Biochemist: Which surface of the target does the binder cover? The target is the signature region of a SusC/RagA-subfamily TonB-dependent outer membrane receptor from Leeuwenhoekiella, and the binder is a 63-residue minibinder.

Target sequence: MKLFTICLFLVTLTLPANAQETNTKALLTQNDNETWLQEYQQLEDSEEKLKMIKAKILYDAQFVGPRPGISLTGLNEEQRKALKQRESNKPKVTADCKILFVLQATQSHILDLEKSPHYTSLVEHLETFSISDTILTGTSASAFYGTRARCGVVLLKTEDSKALDYLENINNQK

Starting binder: DMFEAIDKLEVSDAMARFGYNLHEEQFEHLKQEWKDDGYSPEELAYQAEIAKYFAEKLKEKLQ

This is the structural model for those sequences.
């Protein structure tokens, strides 16, 4: 009498496979950003703040912010045709506005990973650096950063040599 | 009018210290990003004048 025991135990990872998550929110709204800022301003711990900033920058990378208007006054037909071609090649705007995350080191760096994906590695390590923050809204934000700052500015200042090394490596690879 | 709004703005001591140290080189990098976004030279000049006016207001507060 032979006992054949084949124990093939398939560990099925039953992750909830939401294979089609319908994103019913097609637009990042000004109210979404105002809510985020209110929640952010309640934090006191600097590491929790940087983690919340990191998560927001990564989340916002999926949205295209508004562009300034371009005047057609004074353009000839060839210039108008070239402009129309460039505008047709640009991705569709999907945000009312974006919070402007500005990293101030030796230079200013806008951490918008949709436009500037080369900052991704720095953003993924953001909470490991020594960084101070200041929030600018309303007139003060617009006075320094223009109309694209209408959802607010989170100004990050660092002298941390690790962060500076990331930024130097980015510049040297241009 | 942005200049009138700046005149009415109450500026904290922390914001005044932070804004006073705003470097011209930092602003030049922002101008390049604005050019890439399609801002006209006139729009850039207007933004520069607003930022300069605000920086001078911050400087007055630090005195």
């Amino acid at each position: 009498m032979k006992l054949f025991t084949i124990c093939l135990f398939l560990v099925t990872l039953t992750l909830p496979a939401n294979a089609q998550e319908t994103n019913t929110k097609a637009l990042l709204t000004q109210n979404d950003n105002e809510t985020w800022l209110q929640e952010y301003q309640q934090l006191e711990d600097s590491e929790e703040k940087l983690k919340m900033i990191k998560a927001k920058i990564l989340y916002d990378a999926q949205f295209v912010g508004p562009r300034p208007g371009i005047s057609l006054t004074g353009l000839n037909e060839e210039q108008r045709k070239a402009l129309k071609q460039r505008e047709s090649n640009k991705p569709k705007v999907t945000a009312d506005c974006k919070i402007l995350f500005v990293l101030q080191a030796t230079q200013s760096h806008i951490l918008d990973l949709e436009k500037s994906p080369h900052y991704t590695s720095l953003v993924e390590h953001l909470e490991t650096f020594s960084i101070s923050d200041t929030i600018l809204t309303g007139t003060s934000a617009s006075a320094f950063y223009g109309t694209r700052a209408r959802c607010g500015v989170v100004l990050l200042k660092t002298e941390d040599s690790k962060a500076l090394d990331y930024l130097e490596n980015i510049n040297n690879q241009k | 009018d942005m200049f009138e709004a700046i005149d009415k703005l109450e500026v904290s001591d922390a914001m005044a210290r932070f804004g006073y140290n705003l470097h011209e080189e930092q602003f030049e990098h922002l101008k390049q990003e604005w050019k890439d976004d399609g801002y006209s030279p006139e729009e850039l000049a207007y933004q520069a004048e607003i930022a300069k006016y605000f920086a001078e207001k911050l400087k007055e507060k630090l005195q």

Structural biologist: It covers a helical stretch of the target from Thr139 to Tyr145, neighboring strands bearing Ile110, Leu155 and Lys157, and loops bearing Pro68 and Arg148. All structures and binding effects here are computational predictions, with no experimental measurements behind them.

Biochemist: Each mutant is compared with its parent, the best design so far. What happens with Leu9Ile and Leu22Tyr? The binder's loop residue Leu9 rests on the target's Thr139 and Ser140, and Leu22, in helix 2, on the target's Phe144.

Structural biologist: Computed binding goes down, and the parent stays. The mutant cannot be placed reliably. Isoleucine's branching or tyrosine's bulk could spoil the fit, but the two are not separated.

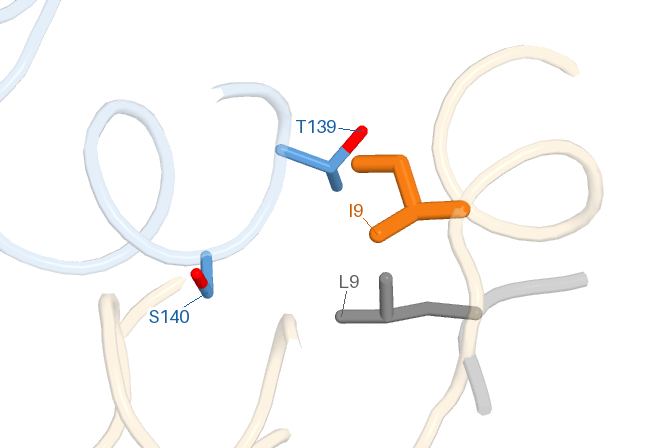
Leu9Ile overlaid on the parent's pose near Thr139 and Ser140, with the old side chain gray, the new one orange and target residues blue. Dashes in these pictures mark polar contacts in a single prediction; the description keeps to bonds found in a majority of the models.

Biochemist: What about Phe18Glu, Asn21Glu and Glu33His, all in helix 2? Phe18 lies against the target's Leu155 and Lys157, Asn21 grazes its Gln104, and Glu33 meets its Ile110.

Structural biologist: Computed binding goes up, so all three carry forward. His33 keeps Ile110 and adds a hydrogen bond to the backbone of the target's Ser108. Glu18 just reaches the target's Thr134, and Glu21 its Lys157. The binder's Leu22 picks up Leu155 and its His23 picks up Phe144, while residues 6, 9 and 15 lose contacts. The hydrogen bond and an acid near a lysine may both help, but no edit earns the credit alone.

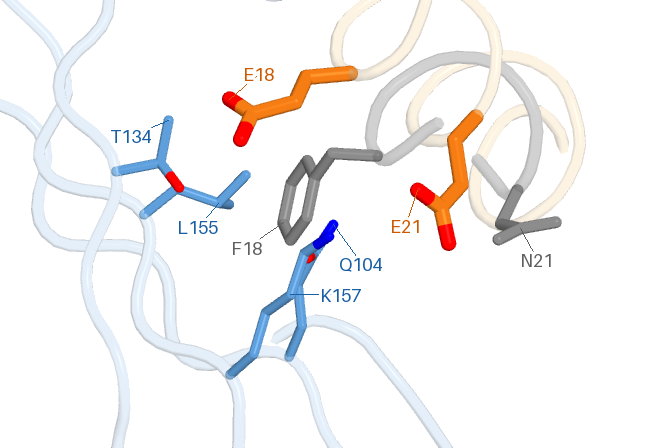
Phe18Glu and Asn21Glu with the target's Gln104, Thr134, Leu155 and Lys157.

Biochemist: And Met2Tyr, Leu9Tyr and His29Phe? On the target, Met2 of helix 1 touches Ser142 and Ala143, Leu9 touches Thr139, and His29 touches Gln107.

Structural biologist: The mutant is dropped, as computed binding goes down sharply. No dependable pose emerges. Three new aromatic side chains may be hard to accommodate against small or polar target residues.

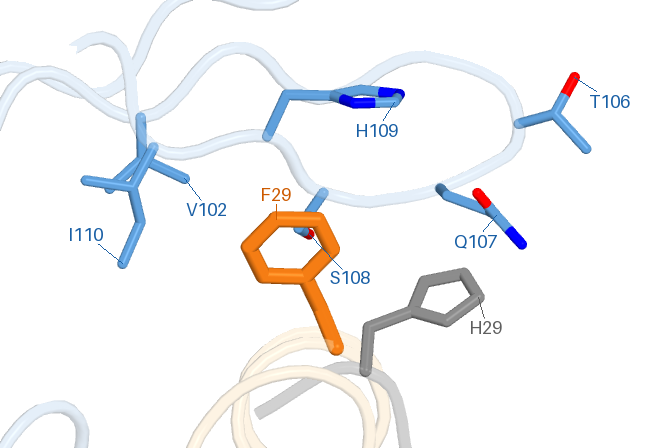
His29Phe overlaid on the parent's pose near the target's Gln107, Ser108 and Ile110.

Biochemist: What does Leu9Tyr do alone, replacing the leucine against the target's Thr139?

Structural biologist: Computed binding again goes far down, and the parent stands. The pose is too uncertain to show why. Since this edit suffices for a large loss here, the previous result need not implicate its two companions.

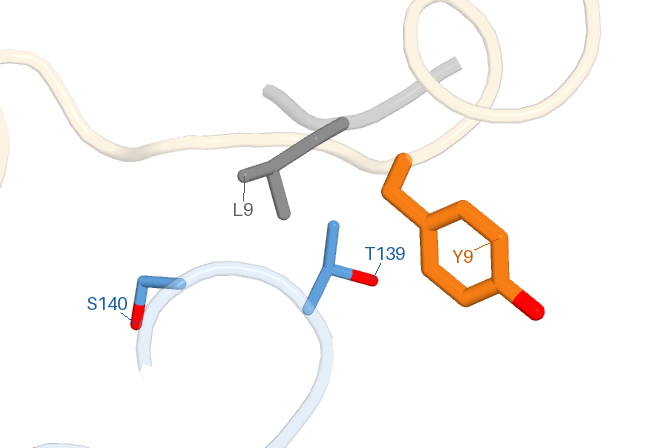
Leu9Tyr overlaid on the parent's pose beside the target's Thr139 and Ser140.

Biochemist: Take Met2Ser, His33Gln and Trp34Met. Met2 covers the target's Ser142 and Ala143, His33 has its Ser108 bond and Ile110 contact, and Trp34 hydrogen-bonds to the backbone of the target's Phe144.

Structural biologist: They send computed binding steeply down and are discarded. There is no trustworthy placement. Methionine cannot donate the hydrogen bond that tryptophan's ring does, and serine offers less surface than methionine, so several losses may add up.

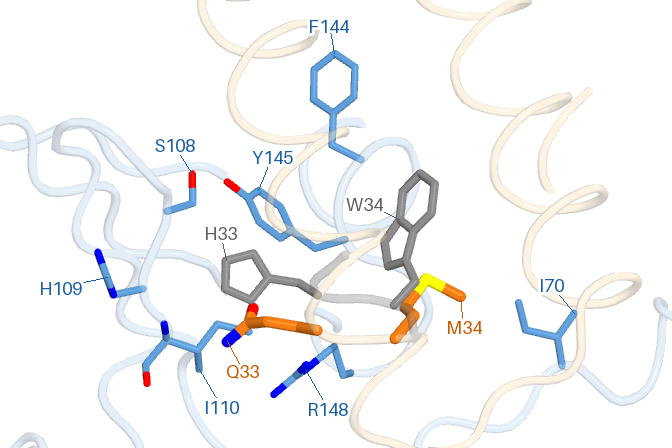
His33Gln and Trp34Met overlaid on the parent's pose near the target's Ser108, Ile110, Phe144 and Tyr145.

Biochemist: In helix 3, how do Glu42Met and Gln47Phe fare? Glu42 has no lasting target contact, while Gln47 hydrogen-bonds to the backbone of the target's Ser142 and Ala143.

Structural biologist: Computed binding goes down a long way, so we keep the parent. The binder's position becomes uncertain. Phenylalanine cannot replace the amide's hydrogen bonds, which is a plausible cause, though Glu42Met may contribute.

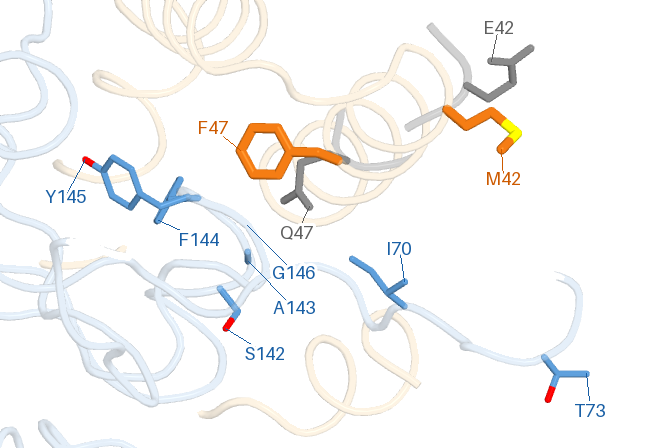
Gln47Phe and Glu42Met, with the target's Ser142, Ala143 and Phe144 among the residues drawn.

Biochemist: Suppose Leu9Tyr comes with Ala14Ser. Leu9 still sits against the target's Thr139, and Ala14, in helix 2, makes no consistent target contact.

Structural biologist: Here computed binding goes up, and both edits join the parent. Tyr9 lies against Thr139, the binder's Met15 regains the target's Ser140, and its His29 adds Ser108. Leu9Tyr alone does badly on this same parent, so Ser14 makes the difference when tyrosine is present. Yet it has no steady target contact. It might adjust the nearby loop, but the contacts don't establish that.

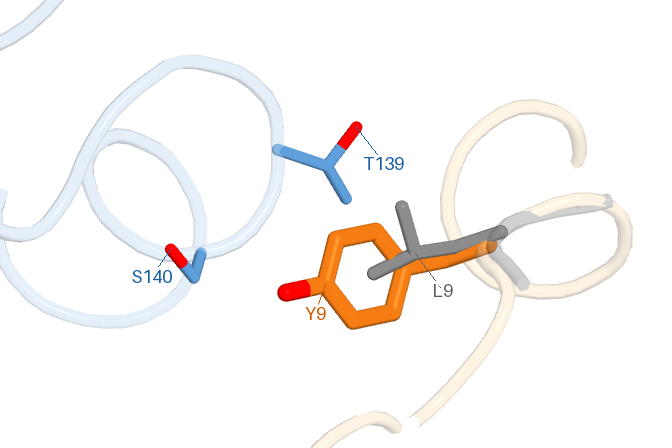
Leu9Tyr with the target's Thr139 and Ser140.

Biochemist: What of Asp36Trp, Gln47Met and Leu58Met? Asp36 has no regular partner on the target, Gln47 makes its backbone bonds, and Leu58 touches the target's Phe144.

Structural biologist: With these, computed binding goes down heavily, and none is kept. No pose can be trusted. Both mutants that remove the Gln47 amide do badly, which suggests its bonds matter, although each carries other edits.

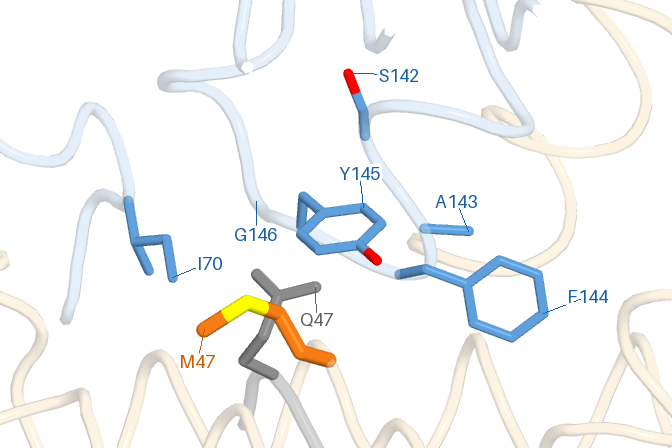
Gln47Met overlaid on the parent's pose near the target's Ser142, Ala143 and Phe144.

Biochemist: And Tyr20Leu alone? That helix 2 tyrosine has no steady contact with the target.

Structural biologist: Computed binding goes down markedly, so Tyr20 stays. Leu20 makes no steady contact either, but the interface shifts. The binder's Leu30 loses the target's Phe144, Trp34 loses its bond to that residue's backbone, and His29 loses Ser108. New contacts from Leu22 to the target's Tyr145 and Gln26 to its Ser108 apparently don't compensate. The effect seems indirect, perhaps through how helix 2 sits in this parent.

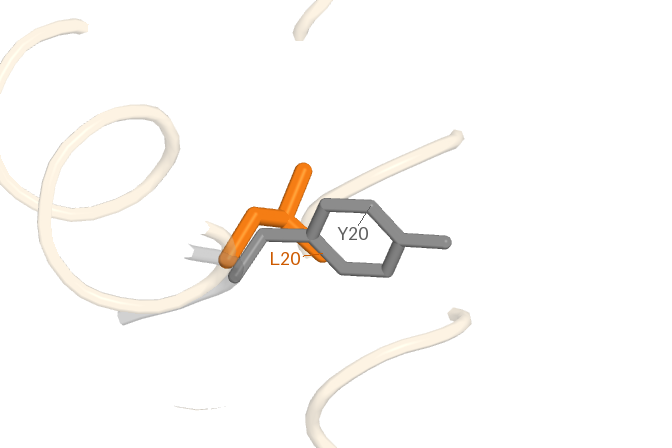
Tyr20Leu, with no target residue close enough to draw.

Biochemist: How about Gly19Met and Ala51Phe? Gly19 skims the target's Phe144, and Ala51 skims Ala143 and Phe144.

Structural biologist: The parent holds, because computed binding goes far down. The mutant has no reliable placement. My inference is crowding, since two large side chains replace tiny ones where Phe144 needs room.

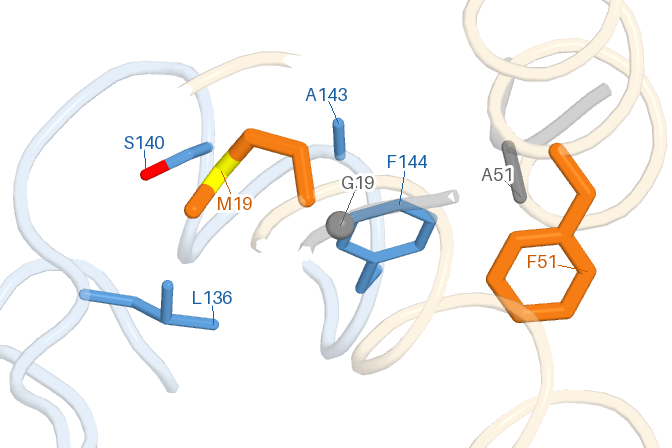
Gly19Met and Ala51Phe overlaid on the parent's pose near the target's Ala143 and Phe144.

Biochemist: What does His23Phe do? The histidine already leans on the target's Phe144.

Structural biologist: It takes computed binding up and enters the parent. Phe23 keeps that contact, and a nonpolar ring probably suits Phe144 better than a polar imidazole does. Elsewhere, the binder's Glu18 settles against the target's Thr134, and its Glu25 forms a salt bridge with Lys157.

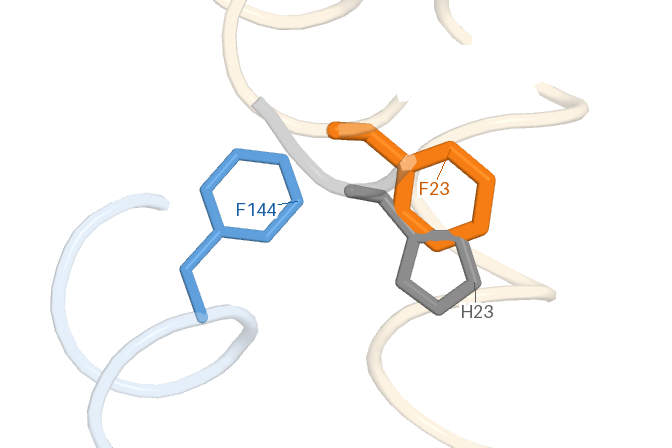
His23Phe beside the target's Phe144.

Biochemist: Then Glu25Thr, replacing the glutamate in that bridge to the target's Lys157?

Structural biologist: Computed binding goes up, and Thr25 is carried forward. It has no steady target contact, so the contacts don't explain the gain. The bridge may be dispensable because the binder's Glu21 can also reach Lys157.

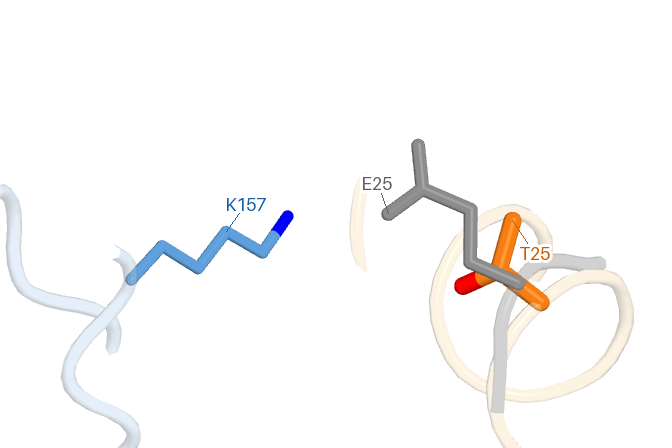
Glu25Thr near the target's Lys157.

Biochemist: Consider Tyr9Gln, His33Tyr and Leu58Lys. On the target, Tyr9 touches Thr139 and Ser140, His33 hydrogen-bonds to Ser108 and touches Ile110, and Leu58 brushes Phe144.

Structural biologist: Down goes computed binding, by a wide margin, and the parent remains. Gln9 hydrogen-bonds to Thr139, but Tyr33 retains only Ile110, and Lys58 has no steady contact. The binder's Met15 loses the target's Leu136 and Ser140, while Met2, Leu22 and Gln26 gain contacts. Losing the histidine's bond or putting a charge near Phe144 could each be costly.

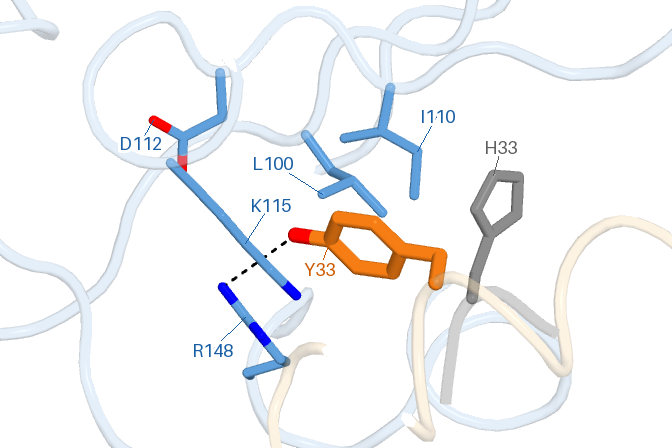
His33Tyr, with the parent overlaid on the mutant's pose, near the target's Ile110, Lys115 and Arg148.

Biochemist: What does Tyr20Leu do on the present parent, where Tyr20 still has no steady target contact?

Structural biologist: Computed binding is essentially unchanged, and the edit is not adopted. Leu20 again stays clear of the target. This parent has gained Phe23 and Thr25, which may make its pose less dependent on Tyr20. The same edit can behave very differently in another background.

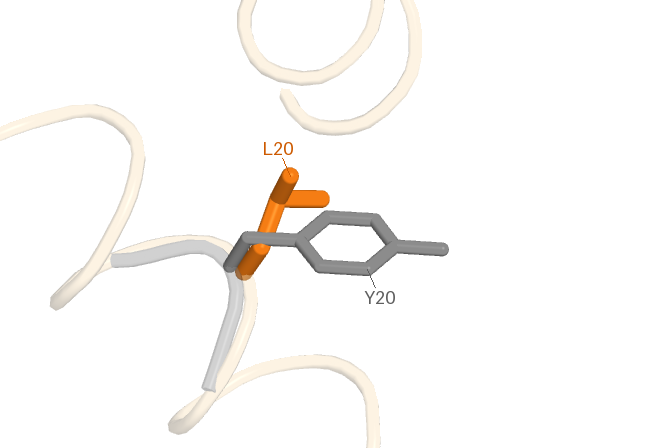
Tyr20Leu, with no target residue within drawing range.

Biochemist: And Ala45Lys, Tyr46Glu and Lys52Glu? None of these helix 3 residues touches the target consistently.

Structural biologist: Computed binding goes down severely, so they are left behind. There is no credible pose to inspect. The altered charges or the lost aromatic ring might disturb the helix carrying Gln47, but that is conjecture.

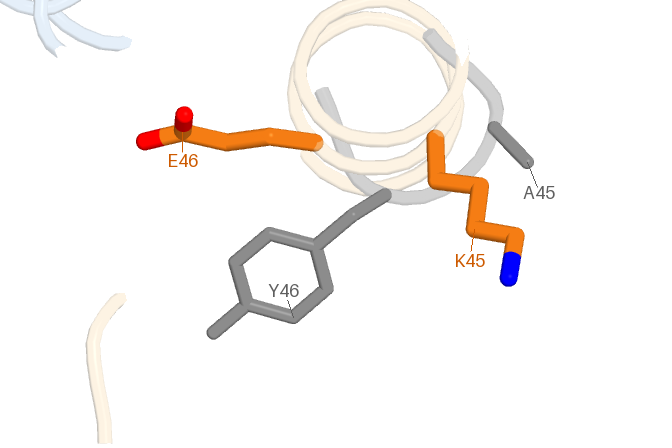
Ala45Lys and Tyr46Glu overlaid on the parent's pose, with no target residue close enough to draw.

Biochemist: What about Asp37Glu with Ala51Gly? Asp37 touches the target's Pro68 and forms a salt bridge with its Arg148, while Ala51 lightly meets Ala143 and Phe144.

Structural biologist: The pair drives computed binding far down and is not kept. Glu37 retains Pro68 and bridges to both Arg148 and the target's Lys115, and Gly51 still grazes the same residues. However, the binder's Met15 loses Leu136, Glu18 loses a hydrogen bond to Thr134, and His29 loses Gln107. The longer acid may shift the binder, or glycine may loosen helix 3.

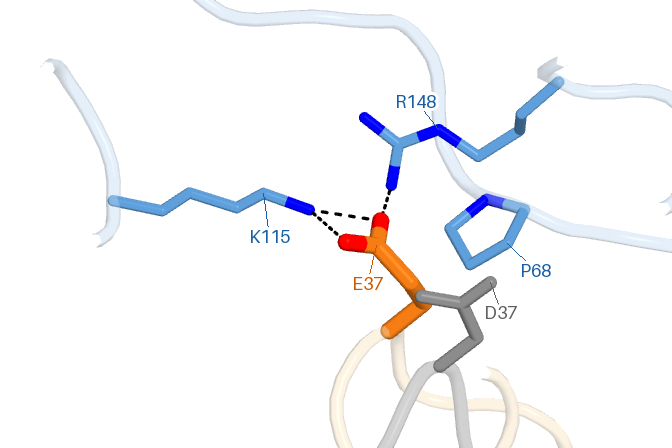
Asp37Glu with the target's Pro68, Lys115 and Arg148.

Biochemist: And Lys61His, near the end of helix 3, where the lysine has no stable target contact?

Structural biologist: Computed binding stays about level, and the parent is retained. His61 also lacks a steady contact, which probably explains the indifference.

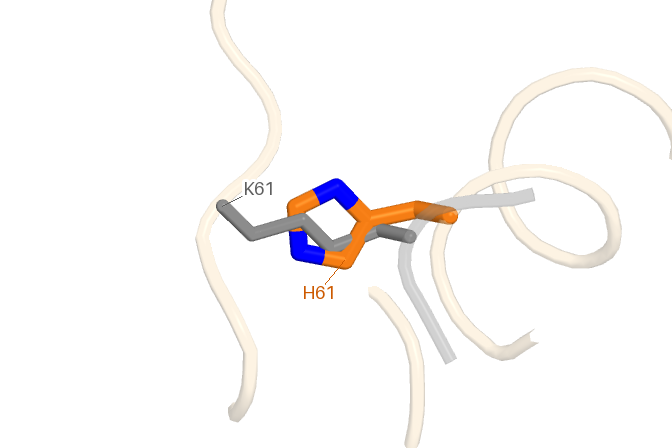
Lys61His, with no target residue near enough to draw.

Biochemist: Which design comes out best overall?

Structural biologist: The one carrying Leu9Tyr, Ala14Ser, Phe18Glu, Asn21Glu, His23Phe, Glu25Thr and Glu33His. Its computed binding is far above the start's, and its interface is predicted with confidence.

Final binder: DMFEAIDKYEVSDSMAREGYELFETQFEHLKQHWKDDGYSPEELAYQAEIAKYFAEKLKEKLQ

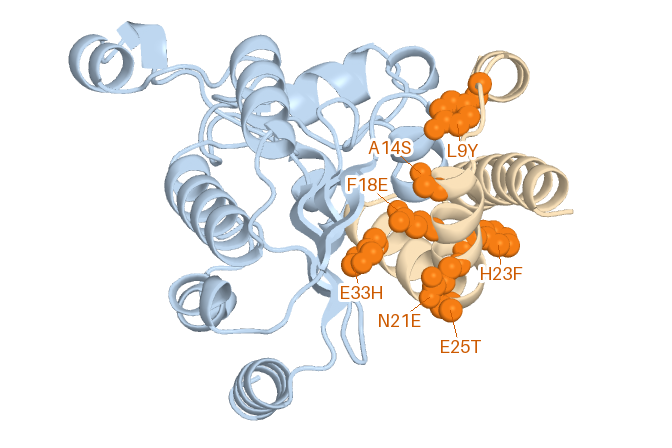
The whole final complex, with the target pale blue, the binder pale orange and side chains that differ from the start as orange spheres.

Biochemist: So what does this target want from a binder?

Structural biologist: The predictions favor a hydrophobic cradle for the target's Phe144, built from the binder's Leu22, Phe23, Leu30, Trp34 and Phe54, with Phe23 the edit supported on its own. The binder's Met2, Tyr9, Met15 and Ile50 cover more of that target helix, with Tyr9 favored in the company of Ser14.

Around this core, they favor hydrogen-bonding side chains: Gln47 to the backbone of the target's Ser142 and Ala143, Trp34 to that of Phe144, and His33 to Ser108. The binder's acids complete the rim, with Glu18 at Thr134, Glu21 at Lys157 and Asp37 at Arg148.

The predictions argue against bulk at binder positions 19 and 51 together, and against giving up those hydrogen bonds, though that evidence comes from combined edits. They also caution against assuming that another salt bridge will help, or that a residue away from the target is free to change.